Biochemist: How does an antibody grip a site where acidic and basic side chains, costly to strip of water, sit among hydrophobic ones? The target is a DUF4258 domain-containing protein from Micromonosporaceae.

Target sequence: MPELWPEGTEWDDGNFGHATAHGISADEIDQVIANGPVYRRNKRGRSADYLALGTTDGGRRVVVAVEWRPATRRVRPITAWEEGQ

Starting antibody Fv: VH: DVQLQESGPSLVKPSQTLSLTCSVTGDSITSDFWSWIRKFPGNRLEYMGYVSYKGATRYNPSLKSRISITRDTSKNQYYLDLNSVTTEDTATYYCANGDKGYWGQGTLVTVSA VL: DIVLTQSPATLSVTPGNSVSLSCRASQSVSDFLHWYQQKSHESPRLLIKYATQSMSGIPSRFSGSGSGTDFTLSINSVETEDFGMYFCQQNKNPPYTFGGGTKLEIK

Modelled complex:
Amino acid sequence: MPELWPEGTEWDDGNFGHATAHGISADEIDQVIANGPVYRRNKRGRSADYLALGTTDGGRRVVVAVEWRPATRRVRPITAWEEGQ
Amino acid sequence: DVQLQESGPSLVKPSQTLSLTCSVTGDSITSDFWSWIRKFPGNRLEYMGYVSYKGATRYNPSLKSRISITRDTSKNQYYLDLNSVTTEDTATYYCANGDKGYWGQGTLVTVSA
Amino acid sequence: DIVLTQSPATLSVTPGNSVSLSCRASQSVSDFLHWYQQKSHESPRLLIKYATQSMSGIPSRFSGSGSGTDFTLSINSVETEDFGMYFCQQNKNPPYTFGGGTKLEIK
Repeated sequence: MPELWPEGTEWDDGNFGHATAHGISADEIDQVIANGPVYRRNKRGRSADYLALGTTDGGRRVVVAVEWRPATRRVRPITAWEEGQ
Repeated sequence: DVQLQESGPSLVKPSQTLSLTCSVTGDSITSDFWSWIRKFPGNRLEYMGYVSYKGATRYNPSLKSRISITRDTSKNQYYLDLNSVTTEDTATYYCANGDKGYWGQGTLVTVSA
Repeated sequence: DIVLTQSPATLSVTPGNSVSLSCRASQSVSDFLHWYQQKSHESPRLLIKYATQSMSGIPSRFSGSGSGTDFTLSINSVETEDFGMYFCQQNKNPPYTFGGGTKLEIK
């Protein structure tokens, strides 16, 4: 069971467009990560290491696929989508 | 819809600062990431750095402390300053948003005595 | 730094034939690999983002494939307007890097 205690998200020119492409904003992704989501390991061979399952401040249920960045102790969002629609 | 346009001098002397402006129309610079990329003679491209939607910057380490990228959100412009230039900084300079595929027309800057 | 090695350096082709351009990364970039076309005196044009996603307005004869370290840009039935330089670019890890390019020229 992965225990990720990230200090926040990491946004850069490489992930911003990819992660926000499915109607979940960067601010909403930040909220999901800040609100203490449940982490699951992603499937082997995927670009993102983990899935973060949580909620936005507005109550949207969201899955965020993330890379773990141990040097900065942050997660780098790769993609996100709303669950339960 | 979205257009980027570089402006600035085409000739800079060695040891001076190269300063360029990117004017963005059709989108707000506070909504996305905006970058500077240069192309050397011989078709080599170098990603120089970016300014984020919140104003944070990241620079290519190859430019060390010589580079600064800033912005003016009221003018919807962002800027490149490259200090202590040498002839090896001669290149065509582009401003860009890579994910959306927006590029300026490019401006050739020659560094020569 | 992640090195992107493009091959061949020059590719001569008769219009109507199909070609494949290779980009190999020195370490995995996942699908954070993008393809640009640049013709003489023009800005780079983004063709394919994230290895396989064609940009709006790009002719269907262009397609991208691969992930990890090995990537291919395919051009089916090359047209005369396709000649020029092709670059791959990665934005998985800073510093973001470009390949050295492949020149596509008429045979």

Structural biologist: It has to replace that water with suitable partners. All structures and binding effects here are computed, not measured. H: and L: mark the heavy and light chains, each numbered sequentially, and target residues have no prefix. Each round edits the parent sequence, the best design so far.

Biochemist: What does H:F33->Y + H:S35->Y + L:Q53->K do?

Structural biologist: H:F33 lies against W11, D12, D13 and F16, while H:S35 grazes D13 and L:Q53 grazes H18. The set is predicted to weaken binding greatly. No reliable pose emerges, so contacts cannot explain why.

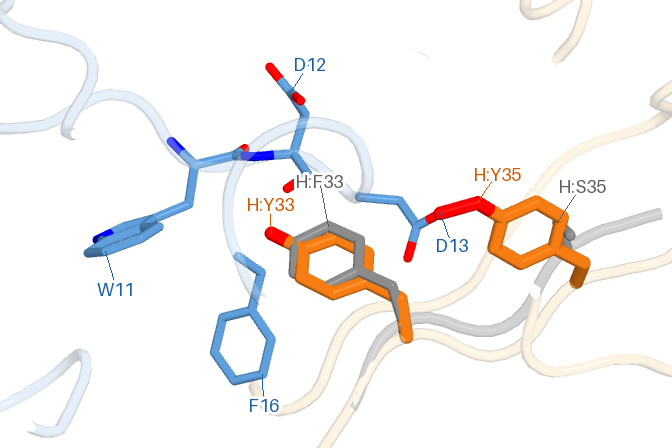
H:F33->Y + H:S35->Y near W11, D12, D13 and F16, with old side chains gray, new ones orange and target residues blue. Only one of the repeated predictions is pictured each time, with dashes for its possible hydrogen bonds; the text counts only contacts that most of the models share.

Biochemist: And H:F33->S + H:Y53->L + L:Y96->D?

Structural biologist: H:Y53 joins H:F33 on F16, and L:Y96 hydrogen-bonds to D12 and the backbone of D13 and G14. This variant badly underperforms in silico. Its placement is uncertain, but shedding aromatic rings and adding acid near aspartates may both hurt.

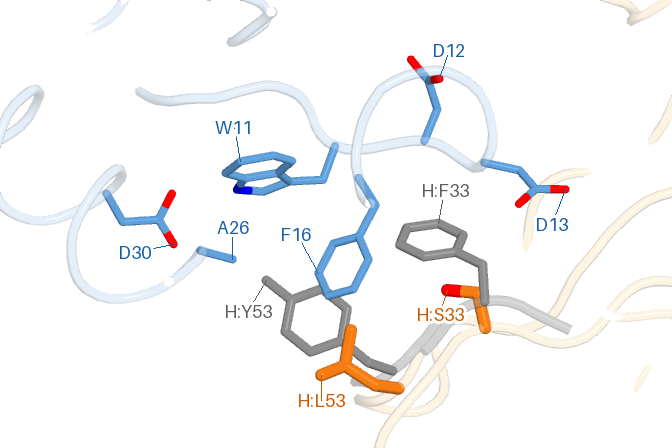
H:F33->S + H:Y53->L laid onto the parent's pose, near W11, D13 and F16.

Biochemist: What about H:F33->Y + L:Y50->W + L:N91->H?

Structural biologist: H:F33 covers the W11 to D13 loop and F16, L:Y50 bonds to the H18 backbone, and L:N91 meets G14 and R76. The modelled interaction gets much stronger, making this the parent sequence. H:Y33 and L:H91 bond to the backbone of D12 and D13 respectively, L:W50 spreads over G17, H18 and A21, and L:D31 gains a bond to H18. Backbone recognition and broader packing probably help, though no edit is isolated.

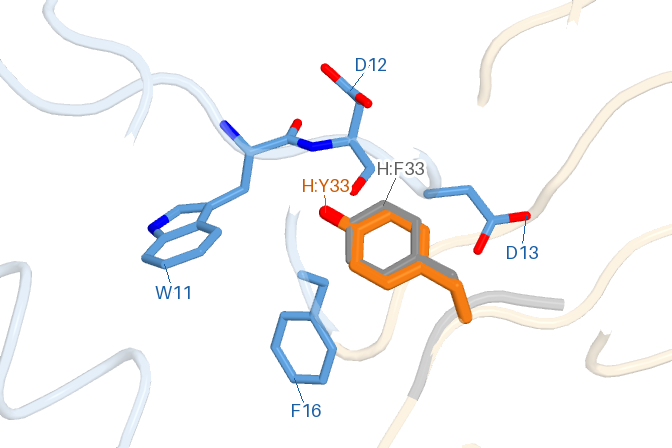
H:F33->Y beside W11, D12, D13 and F16.

Biochemist: How does H:Y50->E + H:Y53->F + L:D31->S fare?

Structural biologist: H:Y50 rests on D12 and D13, H:Y53 on F16, and L:D31 bonds to H18. The round is predicted to be very harmful. The pose shifts, the H18 bond disappears and H:E50 sits beside D13. That repulsion plausibly contributes, despite new salt bridges from H:K54 to D27 and D30.

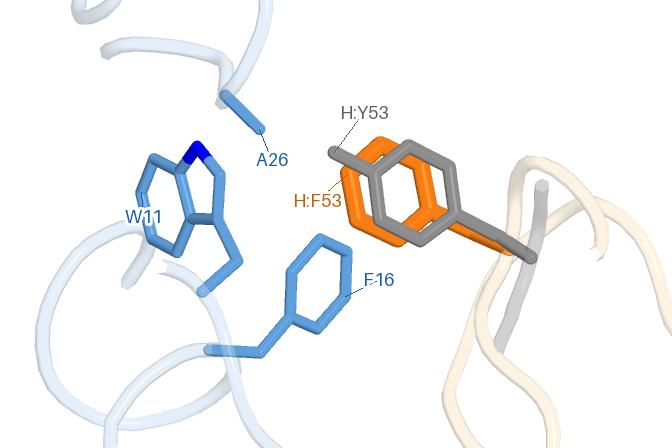
H:Y53->F with W11, F16 and A26.

Biochemist: What happens with H:Y53->V + L:K92->A?

Structural biologist: H:Y53 touches F16, and L:K92 forms a salt bridge with E67. The modelled interaction gets far weaker. Valine still reaches F16 and alanine keeps a backbone bond to R76, so the missing bridge or smaller packing surface may be responsible.

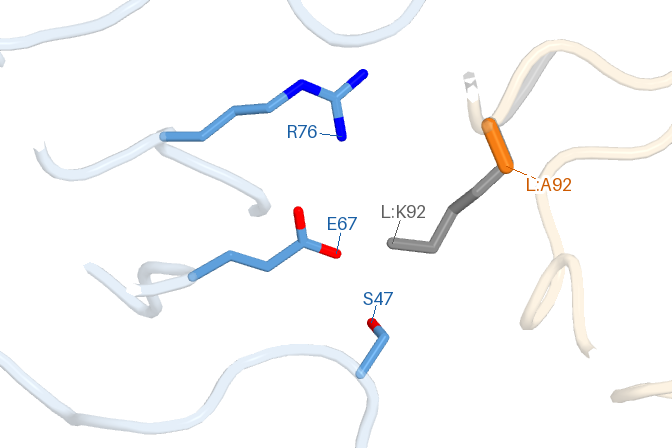
L:K92->A with S47, E67 and R76.

Biochemist: And H:R58->E + L:S30->D?

Structural biologist: H:R58 only brushes E10 and D12, as L:S30 does S47. The pair is predicted to strengthen binding and enters the parent sequence. L:D30 now hydrogen-bonds to S47, a possible source of the gain, while H:E58 stays peripheral.

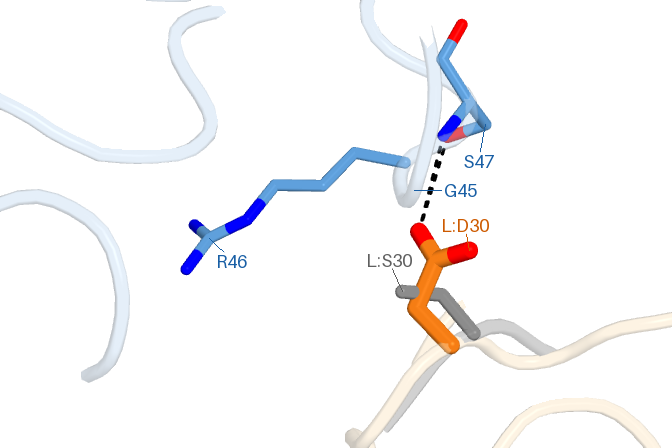
L:S30->D near G45, R46 and S47.

Biochemist: What of H:K54->R + L:F32->Y + L:Y96->T?

Structural biologist: H:K54 skims the target's D30, L:F32 contacts G14, H18 and I78, and L:Y96 holds D12 through G14. These edits are predicted to weaken binding sharply. H:R54 pairs with D27 and L:Y32 bonds to E67, but threonine seems too short to hold the loop.

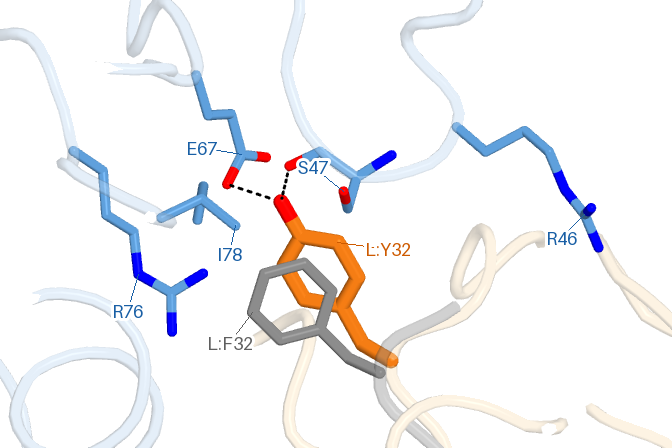
L:F32->Y near S47, E67 and I78, with the old binder laid onto the new pose.

Biochemist: Suppose the edits are L:F32->G + L:Y96->F?

Structural biologist: The parent has the same L:F32 packing and L:Y96 hydrogen bonds. The variant underperforms heavily in silico. Glycine makes no lasting contact, and L:F96 covers the loop without bonding to it. Both the lost ring and the lost hydroxyl could matter.

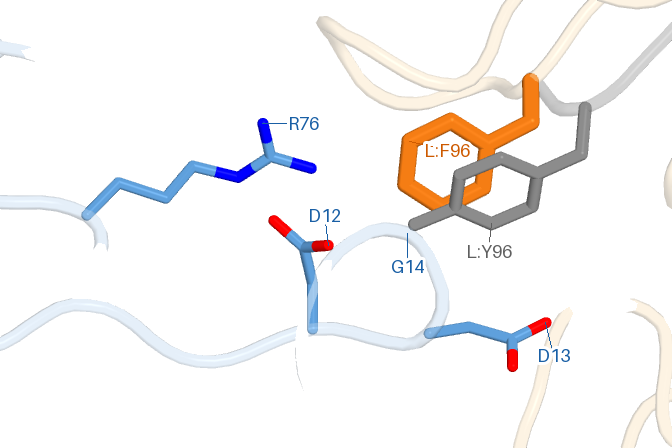
L:Y96->F with D12, D13, G14 and R76.

Biochemist: And H:Y53->L + L:D31->A + L:F32->S?

Structural biologist: H:Y53 meets F16, both light-chain residues meet H18, and L:F32 also reaches G14 and I78. The modelled interaction gets much weaker. Leucine retains F16, but L:A31 and L:S32 abandon H18, suggesting that small residues leave this patch poorly covered.

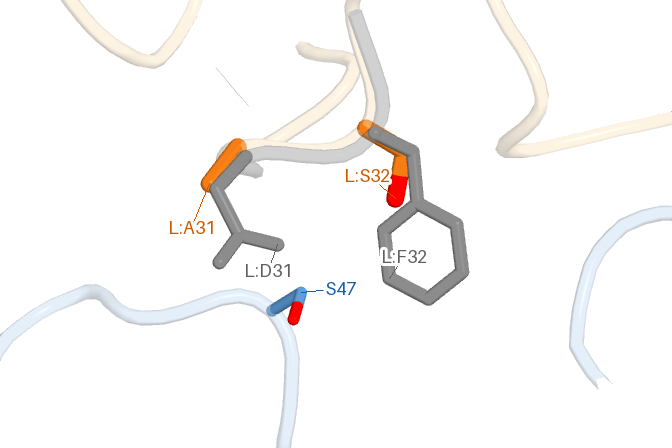
L:F32->S + L:D31->A near S47, with the old binder laid onto the new pose.

Biochemist: How about L:F32->Y + L:K92->R?

Structural biologist: L:F32 sits against H18 and I78, while L:K92 engages S47, E67 and R76. The pair is predicted to be harmful. Tyrosine adds bonds to H18 and the I78 backbone, and arginine keeps the E67 bridge but loses S47. These contacts do not clearly explain the decline.

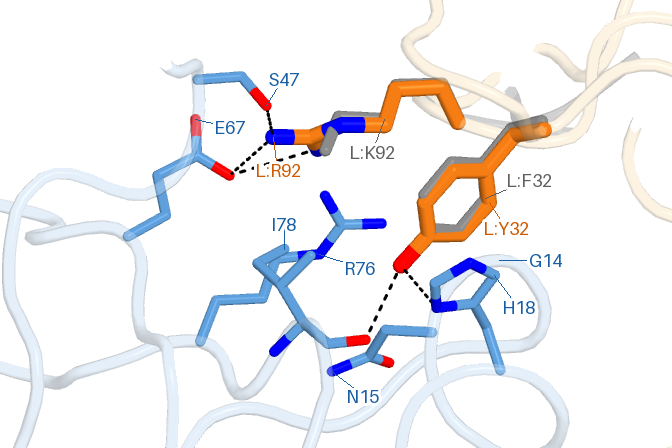
L:K92->R + L:F32->Y among H18, S47, E67, R76 and I78.

Biochemist: What does L:F32->K + L:Y96->F give?

Structural biologist: It replaces the ring on H18 and I78 and removes the loop-binding hydroxyl. That is predicted to weaken binding. L:K32 bridges to E67 and bonds to the S47 backbone, perhaps explaining why the loss is milder than with glycine. L:F96 again makes no hydrogen bonds.

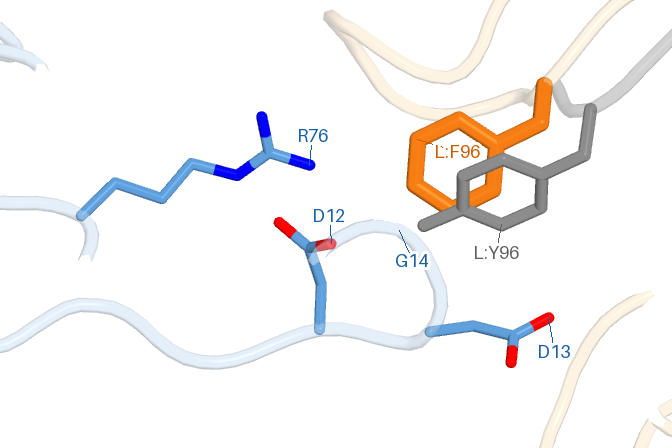
L:Y96->F beside D12, D13 and G14.

Biochemist: And H:Y33->F + L:F32->Y + L:K92->F?

Structural biologist: H:Y33 covers D12, D13 and F16, L:F32 covers H18, and L:K92 pairs with E67. The variant underperforms in silico. Both position 33 of the heavy chain and position 32 of the light keep their packing, but L:F92 rests on S47 without a salt bridge, the likeliest cost.

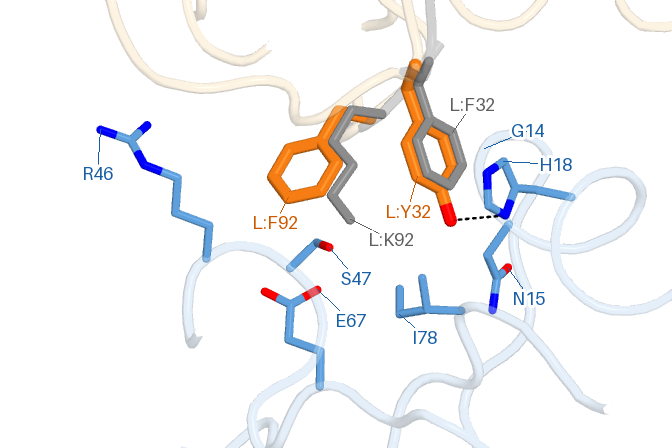
L:F32->Y + L:K92->F near H18, S47, E67 and I78.

Biochemist: What follows from L:D30->S + L:Y96->D?

Structural biologist: L:D30 bonds to S47, and L:Y96 to the acidic loop. The edits are predicted to be strongly harmful. Those bonds vanish, and L:D96 probably repels nearby D13.

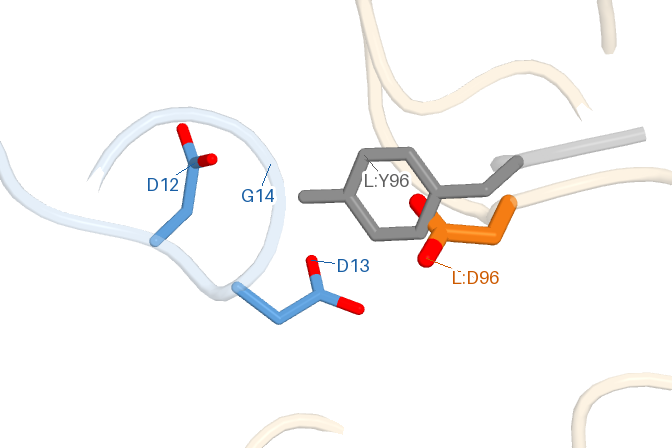
L:Y96->D with D12, D13 and G14.

Biochemist: And H:Y50->N + H:G98->I + L:D31->E?

Structural biologist: H:Y50 lies on D12 and D13, H:G98 has no stable contact, and L:D31 bonds to H18. This variant outperforms the parent sequence in silico and replaces it. L:E31 keeps H18 and adds a salt bridge to R46, while L:H91 gains a bond to the D13 side chain. Glutamate's reach may be the benefit, though H:N50 and H:I98, which just graze D13, could help indirectly.

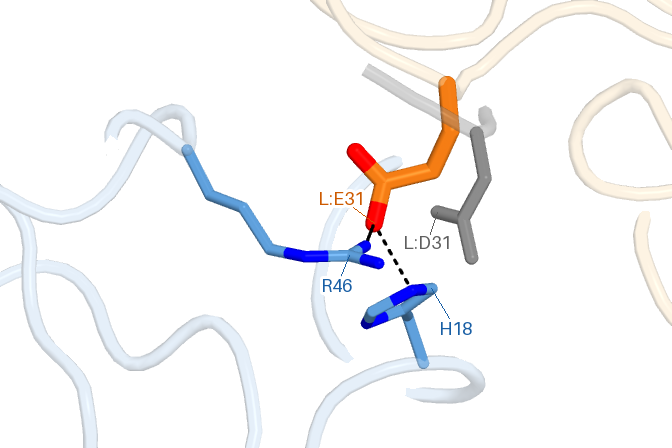
L:D31->E with H18 and R46.

Biochemist: How does H:Y33->T + L:D30->P compare?

Structural biologist: H:Y33 bonds to the D12 backbone and touches D13 and F16, and L:D30 leans on S47. The modelled interaction gets far weaker. Proline retains S47, but threonine loses F16 and the backbone bond, suggesting that a ring fits better there.

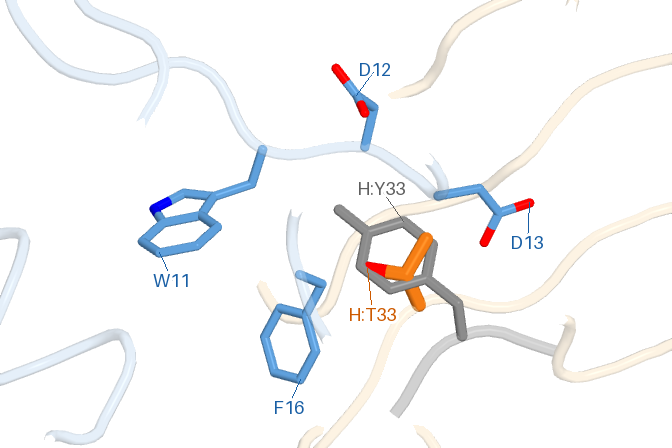
H:Y33->T near W11, D12, D13 and F16.

Biochemist: What about H:D32->A + H:Y53->D?

Structural biologist: Both original residues press against F16. The pair is predicted to weaken binding greatly. There is no trustworthy pose to inspect, though a carboxylate presumably suits F16 poorly as a replacement for a ring.

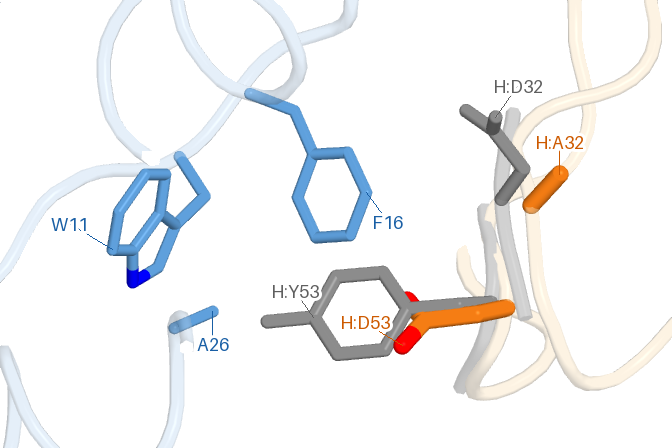
H:Y53->D + H:D32->A laid onto the parent's pose, near W11, F16 and A26.

Biochemist: And H:Y33->F + L:D30->E?

Structural biologist: Again H:Y33 bonds to the D12 backbone and L:D30 touches S47. The change is predicted to be harmless but no improvement, so the parent sequence stays. Phenylalanine preserves the packing and glutamate bonds to S47. The hydroxyl may be dispensable, or the edits may offset each other.

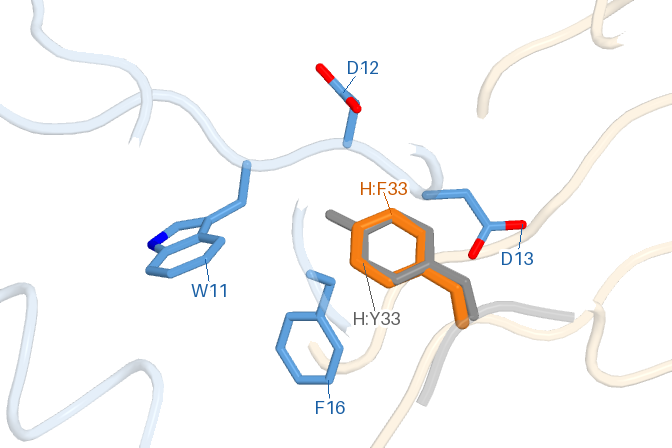
H:Y33->F with W11, D12, D13 and F16.

Biochemist: Which design comes out best?

Structural biologist: The one carrying H:F33->Y + H:Y50->N + H:R58->E + H:G98->I + L:S30->D + L:D31->E + L:Y50->W + L:N91->H. It far outperforms the start in silico, with a confidently predicted interface.

Its sequence: VH: DVQLQESGPSLVKPSQTLSLTCSVTGDSITSDYWSWIRKFPGNRLEYMGNVSYKGATEYNPSLKSRISITRDTSKNQYYLDLNSVTTEDTATYYCANIDKGYWGQGTLVTVSA VL: DIVLTQSPATLSVTPGNSVSLSCRASQSVDEFLHWYQQKSHESPRLLIKWATQSMSGIPSRFSGSGSGTDFTLSINSVETEDFGMYFCQQHKNPPYTFGGGTKLEIK

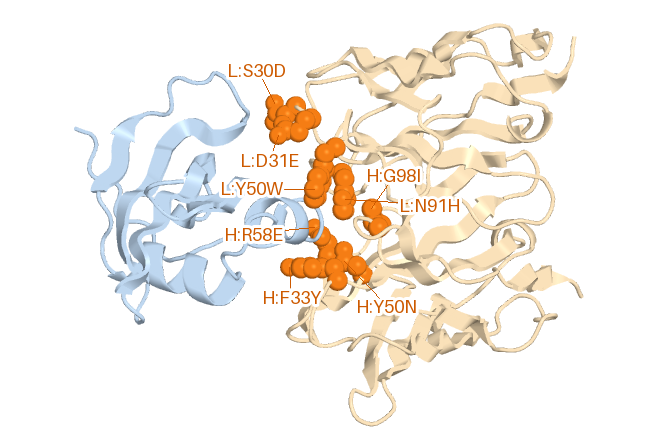
The final complex, with the target pale blue, the binder pale orange and side chains differing from the start as orange spheres.

Biochemist: So what does this target want from a binder?

Structural biologist: The predictions favor hydrogen-bonding rings, L:Y96 and L:H91, against the D12 to G14 loop. They favor aromatic packing from H:Y33 and H:Y53 around F16, and from L:F32 and L:W50 around H18. Complementary charges complete the interface, with L:K92 facing E67 and L:E31 reaching R46. Because the edits come in groups, these preferences are inferences. They argue against shrinking those rings, removing the L:Y96 hydroxyl, replacing L:K92, or adding acids beside D13.